The target is a protein from Halobacteria that contains a polymerase nucleotidyl transferase domain.

Target sequence: MSEKSKQGINVCISLHPDSDERVFRLEAADDIARILVDAHDSEFTIRDLVNETGYSRSTVWRAVDFLANIGIAHVRETPQRNYVKIDPEHLQKDDPILAIAQSEYREPIRAFIRRVRSTLADEPAVDDLLGILVFGSVARGEADRKSDIDIFVIIDGDRTTARRRISQVAANLEEQPFDGDRYTFEPFVETPESATRAGEKLYEIFRGGITVYGTERFHEVRKKVMASER

The binder is a nanobody of 121 residues.

Starting sequence: DVQLVESGGGLVQAGGSLRLSCAASGFTFIPYIMYWGRQAPGKGREWVSGINTTSTRIAYASSVKGRFTISRDNAKNTLYLQMNNLKPEDTALYYCARKGPISDGYRTYYWGQGTQVTVSS

In silico complex, binder last:
């Protein structure tokens, strides 16, 4: 009697560049999908997603249910709460640099990431590089020739030393042309502890920023900042 | 197979000095940043000092800066910590450690068993 359809739909949707448009009929679904993709190795509770998006709990529940039913999200149920993450079987991993809408900023930012990683790898005062996030006009796709490349860096280790080393990287890159143009970098450096303490002040940076280098620990810091009050 | 063996600990009067050694084997010593750490009774682990591969970059915890000197001898695969003007609060089990690659998120990959330093007042 009941023969079930085995038909599925495979859809490839860009959630980052080139879109001011809604992808799904629920605004929350688009926002949640972007959050899950940006932190693809992290799980989120419904409360985390409410904190990240500002939608009501019932709206977030409906959007998560929708995303799970179409196969974009996976929900892991526990007796205490449900955990939501991107479904890795339906994810085509993009280079996070491609989320930078204005392509002229991509190679300068890629060079910054490479130089910071190599510099901190030889720095005994810094245990780990946890994440790098671009924010400001470059992240919004609104940068012009006067714009700085605003970059937020989270490290595990001595913040003063990391700040000095990363400022030196930024200064060196400003002397280097990229396709004939020079770029000014404005790095901001925090630790998990100092970022969490600053929480409310960093909310908009994390909300509007593009993660260009991430680790599991970076995504945990983001959750704490996004959960901070006002 | 990786082994870090600390030595040189002991009982010393406040104001005294000790030199710790860490003999490394089972891995190529030269490419790694090396650390000293310590753990006082009833407290968490505290990072003390670190040194890069060429000894051109060195860092200290503020509590020991000016009193402790880290060094390494790459030919002997050995890490050292010269501890001067010791204080009772320096009493701890001292470990050496090999720093993990930064891209792997390792805080410390491997620690030795430690050598005890006890500073009497």
């Amino acid at each position: 009697m009941s023969e079930k359809s085995k038909q599925g739909i495979n859809v490839c949707i860009s959630l980052h560049p080139d879109s001011d448009e809604r992808v799904f009929r629920l605004e929350a679904a688009d926002d949640i999908a972007r959050i899950l993709v940006d932190a693809h190795d992290s799980e989120f509770t419904i409360r985390d997603l409410v904190n990240e998006t500002g939608y009501s709990r019932s709206t977030v529940w409906r959007a998560v249910d929708f995303l799970a039913n179409i196969g974009i999200a996976h929900v892991r149920e526990t007796p205490q709460r449900n955990y939501v993450k991107i479904d890795p079987e339906h994810l085509q991993k993009d280079d996070p640099i491609l989320a930078i809408a204005q392509s002229e900023y991509r190679e300068p930012i890629r060079a910054f990431i490479r130089r910071v990683r190599s510099t901190l790898a030889d720095e005994p005062a810094v245990d780990d590089l946890l994440g790098i996030l671009v924010f400001g006009s470059v992240a919004r796709g609104e940068a012009d020739r006067k714009s700085d490349i605003d970059i937020f860096v989270i490290i595990d280790g001595d913040r003063t030393t990391a700040r000095r080393r990363i400022s030196q990287v930024a200064a060196n890159l400003e002397e280097q042309p990229f396709d004939g143009d020079r770029y000014t970098f404005e790095p901001f450096v925090e630790t998990p502890e100092s970022a969490t303490r600053a929480g409310e002040k960093l909310y908009e940076i994390f909300r509007g920023g593009i993660t260009v280098y991430g680790t599991e620990r970076f995504h945990e810091v983001r959750k704490k900042v996004m959960a901070s009050e006002r | 197979d990786v082994q870090l063996v600390e030595s040189g600990g002991g009982l010393v009067q406040a104001g005294g000095s000790l030199r710790l050694s860490c003999a490394a084997s089972g891995f190529t010593f030269i490419p790694y940043i090396m650390y000293w750490g310590r753990q006082a009774p009833g407290k968490g682990r505290e990072w003390v000092s670190g040194i890069n591969t060429t000894s051109t970059r060195i860092a200290y915890a503020s509590s020991v800066k000016g009193r402790f000197t880290i060094s390494r001898d790459n030919a002997k695969n050995t890490l050292y910590l010269q501890m001067n003007n010791l204080k009772p609060e320096d009493t701890a089990l001292y470990y050496c450690a090999r720093k993990g690659p930064i891209s792997d998120g390792y805080r410390t990959y491997y620690w030795g068993q430690g050598t005890q330093v006890t500073v009497s007042s």

The site centres on the target's Ala121 to Asp128, a stretch that leaves a helix, crosses a loop and enters a strand. It is acidic, with Asp122, Glu123, Asp127 and Asp128 flanking the nonpolar Pro124, Ala125 and Val126, while nearby helices contribute Arg165 and Arg217. Numbering is sequential along each chain and follows no antibody scheme. Every structure and outcome here comes from computation, with nothing measured at the bench.

## Mutant 1: position 57

Serine in place of Arg57, in the binder's CDR2, is predicted to improve binding greatly over the starting design. The arginine rests against the target's Pro124, but brings its positive charge close to Arg165. Serine keeps the proline contact and makes a hydrogen bond to the target's Glu123. The gain plausibly comes from trading a repulsion for a short polar contact, and this mutant becomes the running best.

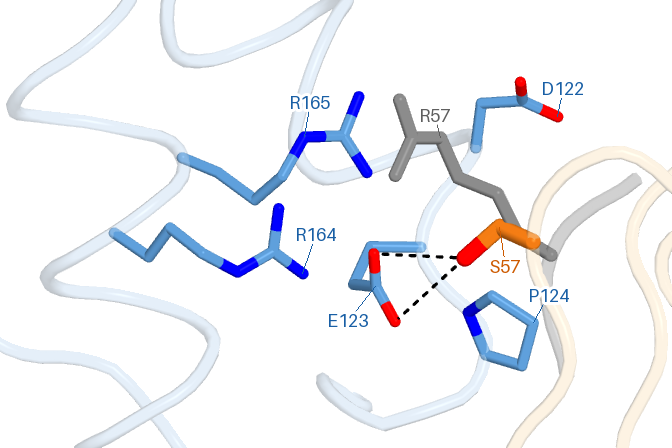
Serine in place of Arg57, with the old side chain gray, the new one orange, and target residues including Glu123, Pro124 and Arg165 blue. These views use one predicted model apiece and draw its polar contacts as dashes; the description keeps to bonds found in a majority of the models.

## Mutant 2: positions 50, 57 and 105

Alanine in place of Gly50, arginine in place of Ser57 and asparagine in place of Gly105 are together predicted to be severely damaging. In the running best, Gly50 in CDR2 grazes the target's Pro124, and Gly105 in CDR3 grazes its Arg217. The mutant cannot be placed reliably, so there are no new contacts to read. Arginine presumably restores the charge conflict, and either glycine replacement could add crowding.

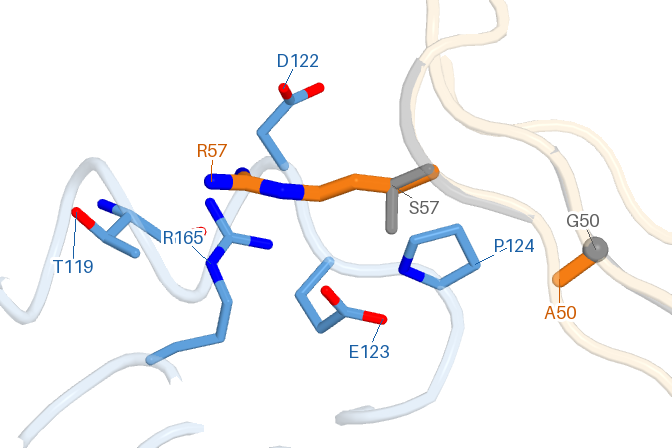
Arginine in place of Ser57 and alanine in place of Gly50, with the target's Glu123, Pro124 and Arg165.

## Mutant 3: positions 33, 57 and 106

With leucine in place of Ile33, leucine in place of Ser57 and isoleucine in place of Tyr106, binding is predicted to be greatly impaired. Ile33 in CDR1 normally lies across the target's Asp122, Glu123 and Pro124, and Tyr106 in CDR3 leans on its Arg217. No dependable complex emerges. Leucine cannot make the serine's hydrogen bond, but altered packing at the other two positions may matter as much.

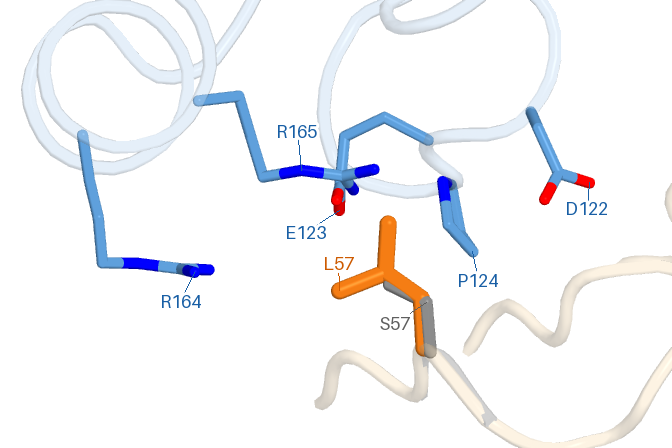
Leucine in place of Ser57, with the target's Glu123, Pro124 and Arg165.

## Mutant 4: positions 35, 57 and 109

Histidine in place of Tyr35, arginine in place of Ser57 and asparagine in place of Tyr109 are predicted to impair binding sharply. Tyr35 in CDR1 sits against the target's Pro124, and Tyr109 in CDR3 hydrogen-bonds to its Asp127. The shorter replacements may fail to reach these partners. With the pose uncertain and arginine back at 57, however, neither can be singled out.

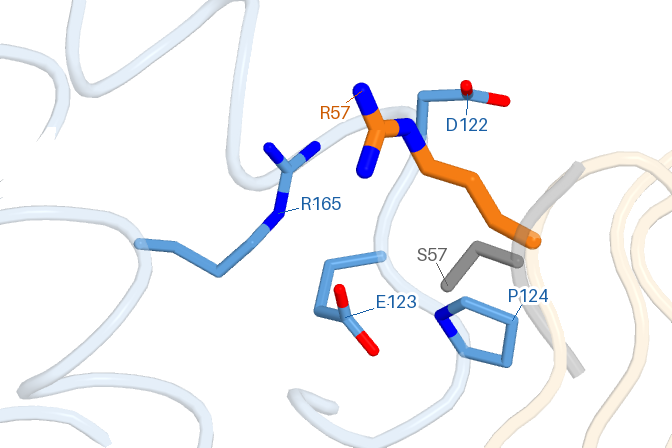
Arginine in place of Ser57, shown with Asp122, Glu123, Pro124 and Arg165 of the target.

## Mutant 5: positions 52, 57 and 106

The combination of aspartate in place of Asn52, valine in place of Ser57 and serine in place of Tyr106 is predicted to be very damaging. Asn52 in CDR2 hydrogen-bonds to the target's Asp122 and touches both it and Pro124. The mutant's position is unresolved, but in the old arrangement it would set acid against acid, lose the hydroxyl facing Glu123 and remove the ring beside Arg217.

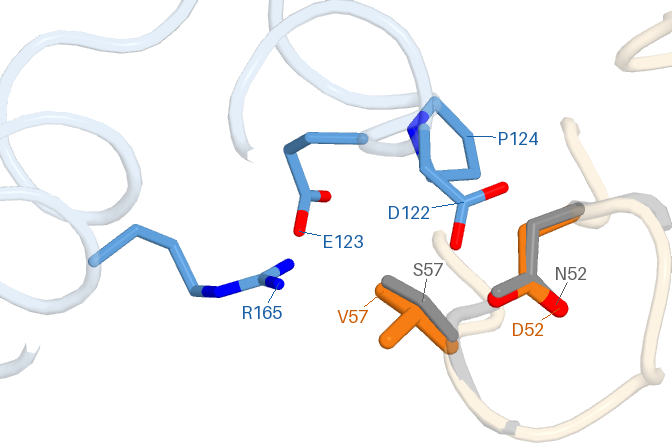
Valine in place of Ser57 and aspartate in place of Asn52, with the target's Asp122, Glu123 and Pro124.

## Mutant 6: positions 59, 102 and 109

Tyrosine in place of Ala59, lysine in place of Ile102 and arginine in place of Tyr109 are predicted to impair binding severely. Ala59 in CDR2 meets the target's Ala125, Ile102 in CDR3 meets Asp128, and Tyr109 bonds to Asp127. The mutant finds no convincing seat. Adding positive charge near an acidic site is evidently not enough, perhaps because these side chains also change the shape of the binding surface.

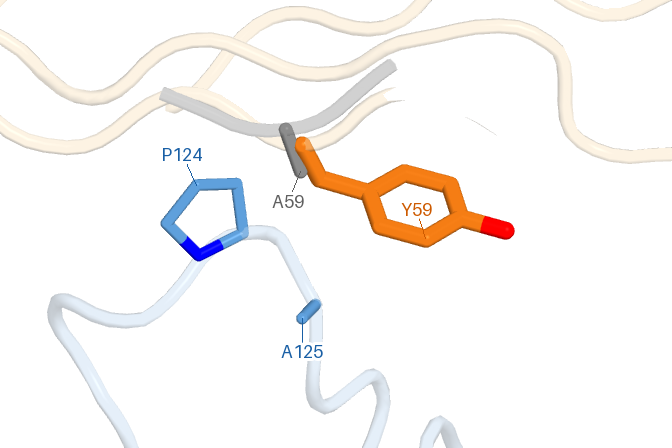
Tyrosine in place of Ala59, with the target's Pro124 and Ala125.

## Mutant 7: positions 33, 102 and 105

Putting tryptophan in place of Ile33, histidine in place of Ile102 and tyrosine in place of Gly105 is predicted to be highly damaging. The original residues face the target's Asp122 to Pro124, Asp128 and Arg217, respectively. Each now carries a ring, so crowding is a reasonable guess, although there is no trustworthy pose to show where.

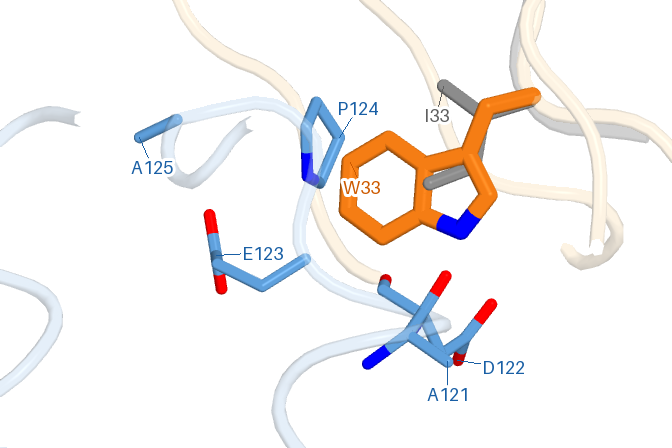
Tryptophan in place of Ile33, with the target's Ala121 through Ala125.

## Mutant 8: positions 33, 99 and 109

Methionine in place of Ile33, methionine in place of Lys99 and asparagine in place of Tyr109 are predicted to impair binding heavily. Lys99 in CDR3 lies against the target's Asp127, the same acid that Tyr109 bonds to. The mutations remove a complementary charge, shorten a hydrogen-bonding side chain and reshape the contact with Pro124. Any of these could explain why the complex is no longer well defined.

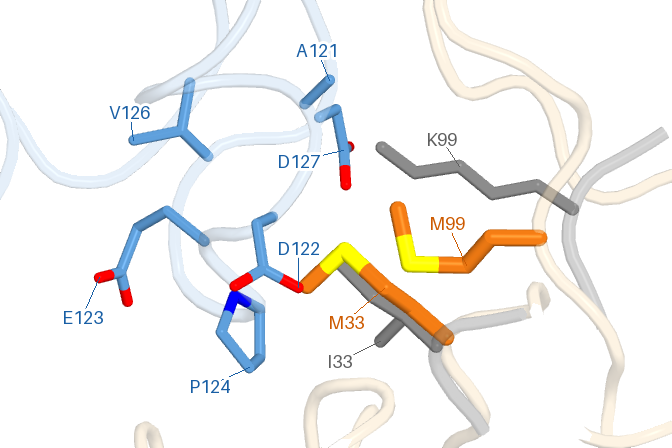
Methionine in place of both Ile33 and Lys99, with target residues including Asp122, Pro124 and Asp127.

## Mutant 9: position 106

Glutamate in place of Tyr106 is predicted to be damaging, though less drastically. The tyrosine lies against the target's Arg217, whereas the glutamate only brushes it, and no salt bridge appears despite the opposite charges. A broad aromatic face probably suits this arginine better than a flexible, well-solvated carboxylate does.

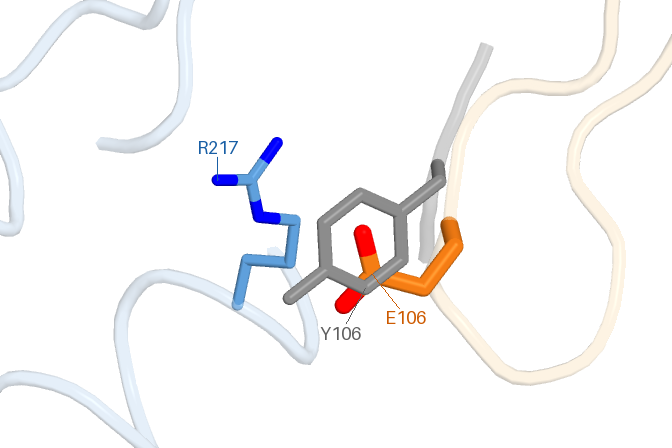
Glutamate in place of Tyr106, with the target's Arg217.

## Mutant 10: position 105

Isoleucine in place of Gly105 is predicted to impair binding greatly. Glycine makes only glancing contact with the target's Arg217, yet replacing it leaves the binder without a reliable orientation. That faint contact hardly explains the loss. CDR3 may need either the empty space or a backbone conformation that glycine adopts easily.

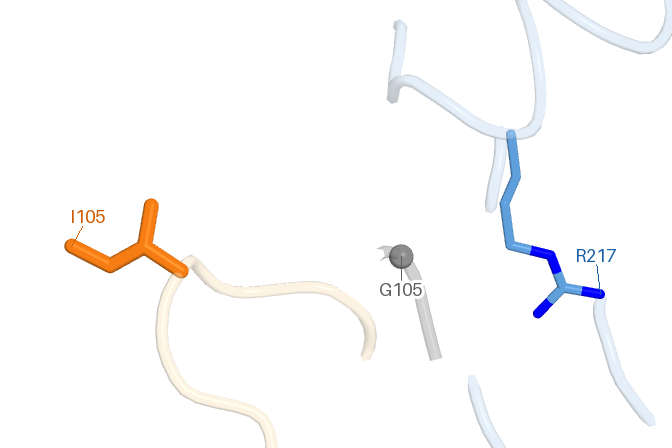
Isoleucine in place of Gly105, with the target's Arg217.

## Mutant 11: position 57

On its own, tyrosine in place of Ser57 is predicted to be strongly damaging. Serine's contacts with the target's Glu123 and Pro124 give way to an ill-defined complex. Tyrosine also has a hydroxyl, but holds it much farther from the backbone. Together with the arginine result, this suggests a need for a small polar residue, and the mutants carrying leucine or valine are consistent with that.

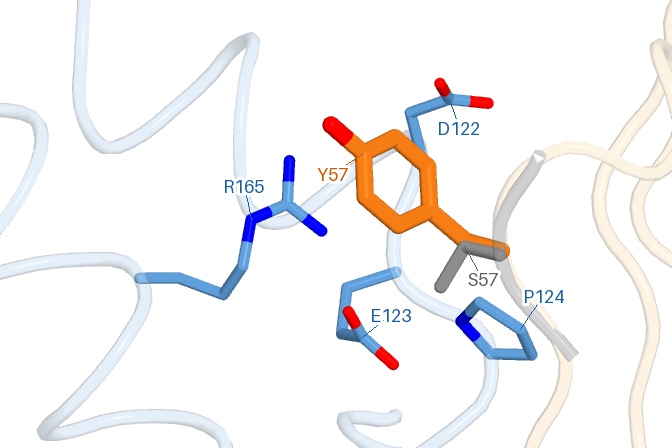
Tyrosine in place of Ser57, with the target's Glu123, Pro124 and Arg165.

## Mutant 12: position 33

Methionine in place of Ile33, now without accompanying mutations, is predicted to impair binding severely. Isoleucine covers the target's Asp122 to Pro124, while methionine yields no credible docking. Both are hydrophobic and similar in size, so the compact, branched shape of isoleucine is probably what counts.

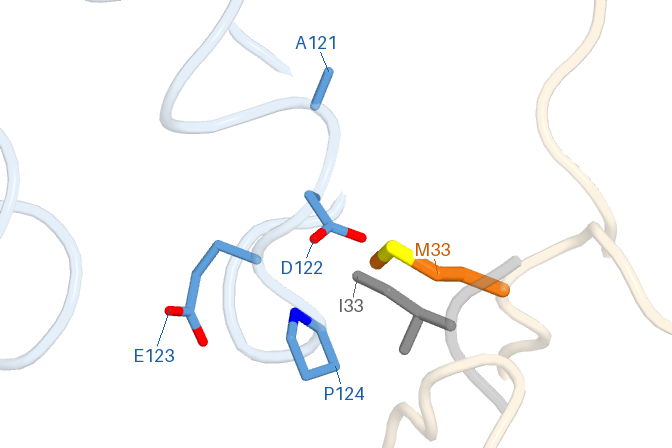
Methionine in place of Ile33, with the target's Ala121 through Pro124.

## Mutant 13: positions 31, 53 and 103

Aspartate in place of Pro31, proline in place of Thr53 and isoleucine in place of Ser103 are together predicted to be advantageous. Positions 31 in CDR1 and 103 in CDR3 have no persistent contact with the target before or after, and position 53 in CDR2 just skims its Asp122 either way. The binder shifts on the target, possibly through altered loop conformations, but the contacts do not explain the gain or assign it to one mutation. All three join Ser57 in the running best.

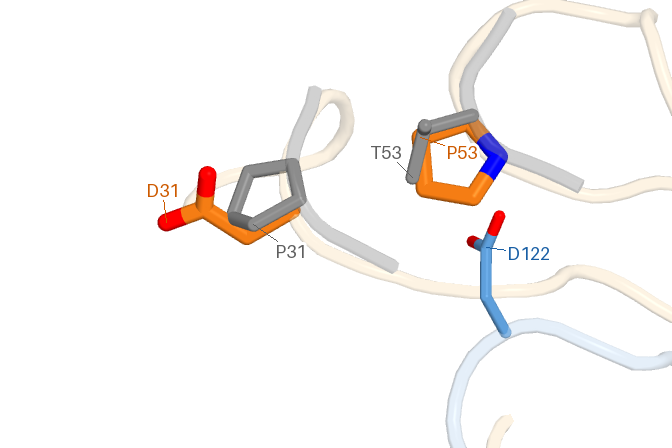
Proline in place of Thr53 and aspartate in place of Pro31, with the target's Asp122.

## Mutant 14: position 99

Arginine in place of Lys99 is predicted to improve binding. In the running best, lysine touches the target's Asp127 and hydrogen-bonds to its backbone. Arginine instead bonds to the backbone of Ala121, Glu123 and Val126. Its guanidinium group can donate hydrogen bonds in several directions, which likely suits the carbonyls around this loop.

The pose shifts again. The binder's Tyr35 gains a hydrogen bond to the Pro124 backbone, Ile102 regains contact with Asp128, and the Gly105 backbone bonds to Arg217. In exchange, the binder's Arg107 gives up its packing and salt bridge with Asp128. The benefit may reflect this whole rearrangement, and Arg99 is carried forward.

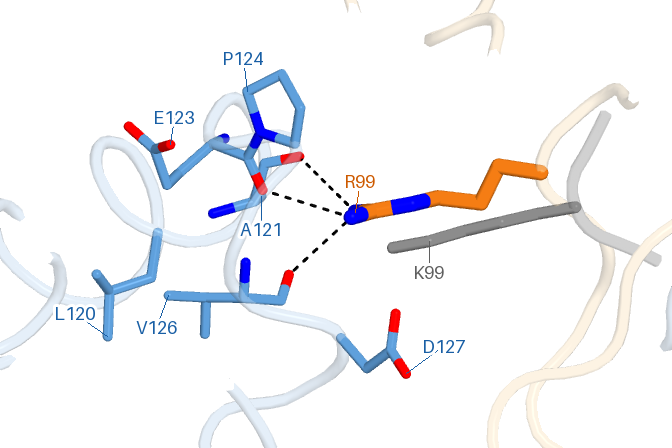
Arginine in place of Lys99, with target residues including Ala121, Glu123, Val126 and Asp127.

## Mutant 15: position 56

Serine in place of Thr56 is predicted to be tolerated, leaving binding essentially unchanged. Neither residue at this CDR2 position holds a steady contact with the target, so the methyl group seems dispensable. Neighbouring Ser57 picks up a hydrogen bond to the target's Arg165 without evident benefit, and the running best keeps threonine.

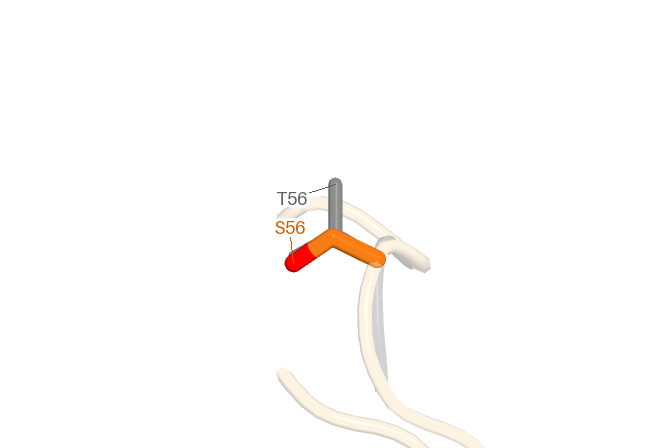
Serine in place of Thr56, with no target residue near enough to draw.

## Mutant 16: position 52

With aspartate in place of Asn52, predicted binding is greatly impaired. Asparagine bonds to the target's Asp122 and nestles against it and Pro124, whereas the mutant has no settled position. Aspartate has nearly the same shape, but lacks the amide donor and adds a negative charge. A lost hydrogen bond and repulsion from Asp122 are the likely causes.

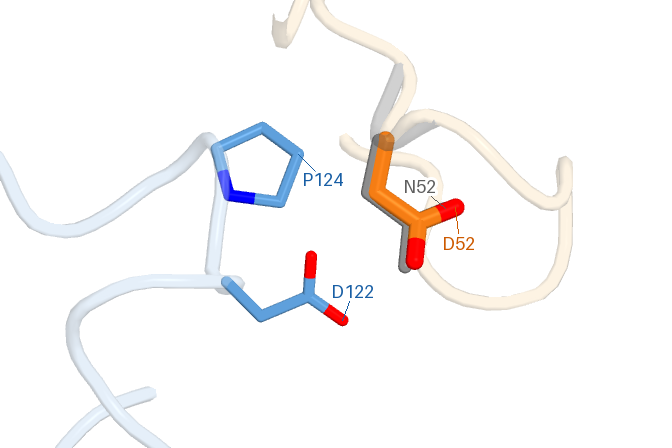
Aspartate in place of Asn52, with the target's Asp122 and Pro124.

## Mutant 17: position 33

Threonine in place of Ile33 is predicted to be very damaging. Isoleucine contacts the target's Asp122 and Pro124, but threonine retains only the proline. The binder's Asn52 also loses its packing against Pro124, and a new bond from Ser57 to the target's Arg165 does not compensate. Threonine is branched like isoleucine, so this position appears to need nonpolar bulk as well as shape.

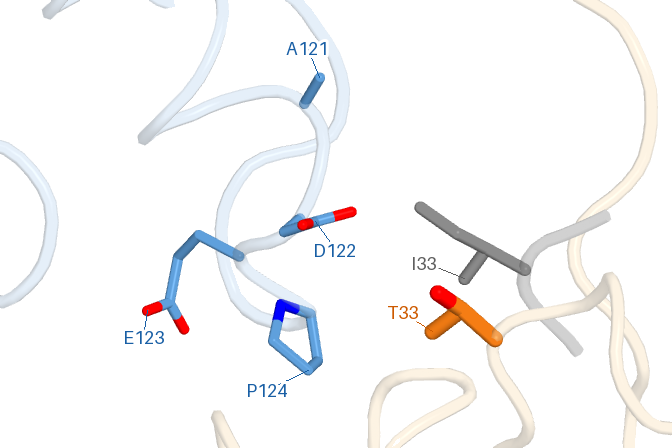
Threonine in place of Ile33, with the target's Ala121 through Pro124.

## The overall best

Mutant 14 is the overall best, with a confidently modelled interface and predicted binding far better than at the start. It carries aspartate in place of Pro31, proline in place of Thr53, serine in place of Arg57, arginine in place of Lys99 and isoleucine in place of Ser103.

Final sequence: DVQLVESGGGLVQAGGSLRLSCAASGFTFIDYIMYWGRQAPGKGREWVSGINPTSTSIAYASSVKGRFTISRDNAKNTLYLQMNNLKPEDTALYYCARRGPIIDGYRTYYWGQGTQVTVSS

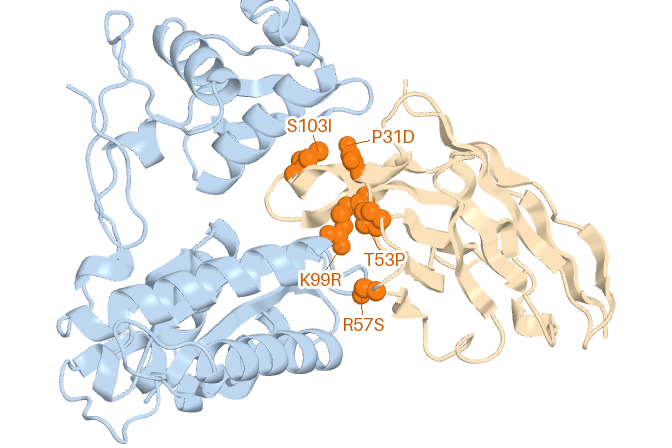
The whole final complex, with the target pale blue, the binder pale orange and the side chains that differ from the start as orange spheres.

## What this target wants

The predictions favor a close fit around the target's Pro124, with hydrogen-bond donors for the acids and backbone on either side. On the binder, that means branched, nonpolar isoleucine at 33, a neutral amide at 52 facing Asp122, a small serine at 57 facing Glu123, and arginine at 99 to engage the loop backbone. Beside the target's Arg217, they favor glycine at 105 and tyrosine at 106.

The binder's Tyr35, Ala59, Ile102, Arg107 and Tyr109 complete the modelled interface along Pro124 to Asp128, though none is tested alone. Its Asp31, Pro53 and Ile103 are supported only as a set.

The predictions argue against large side chains at 57 or 105, acids at 52 or 106, and a more flexible or more polar residue at 33. Seemingly conservative mutations deserve particular care at 33 and 52, where a side chain of nearly the same size can undo the modelled complex.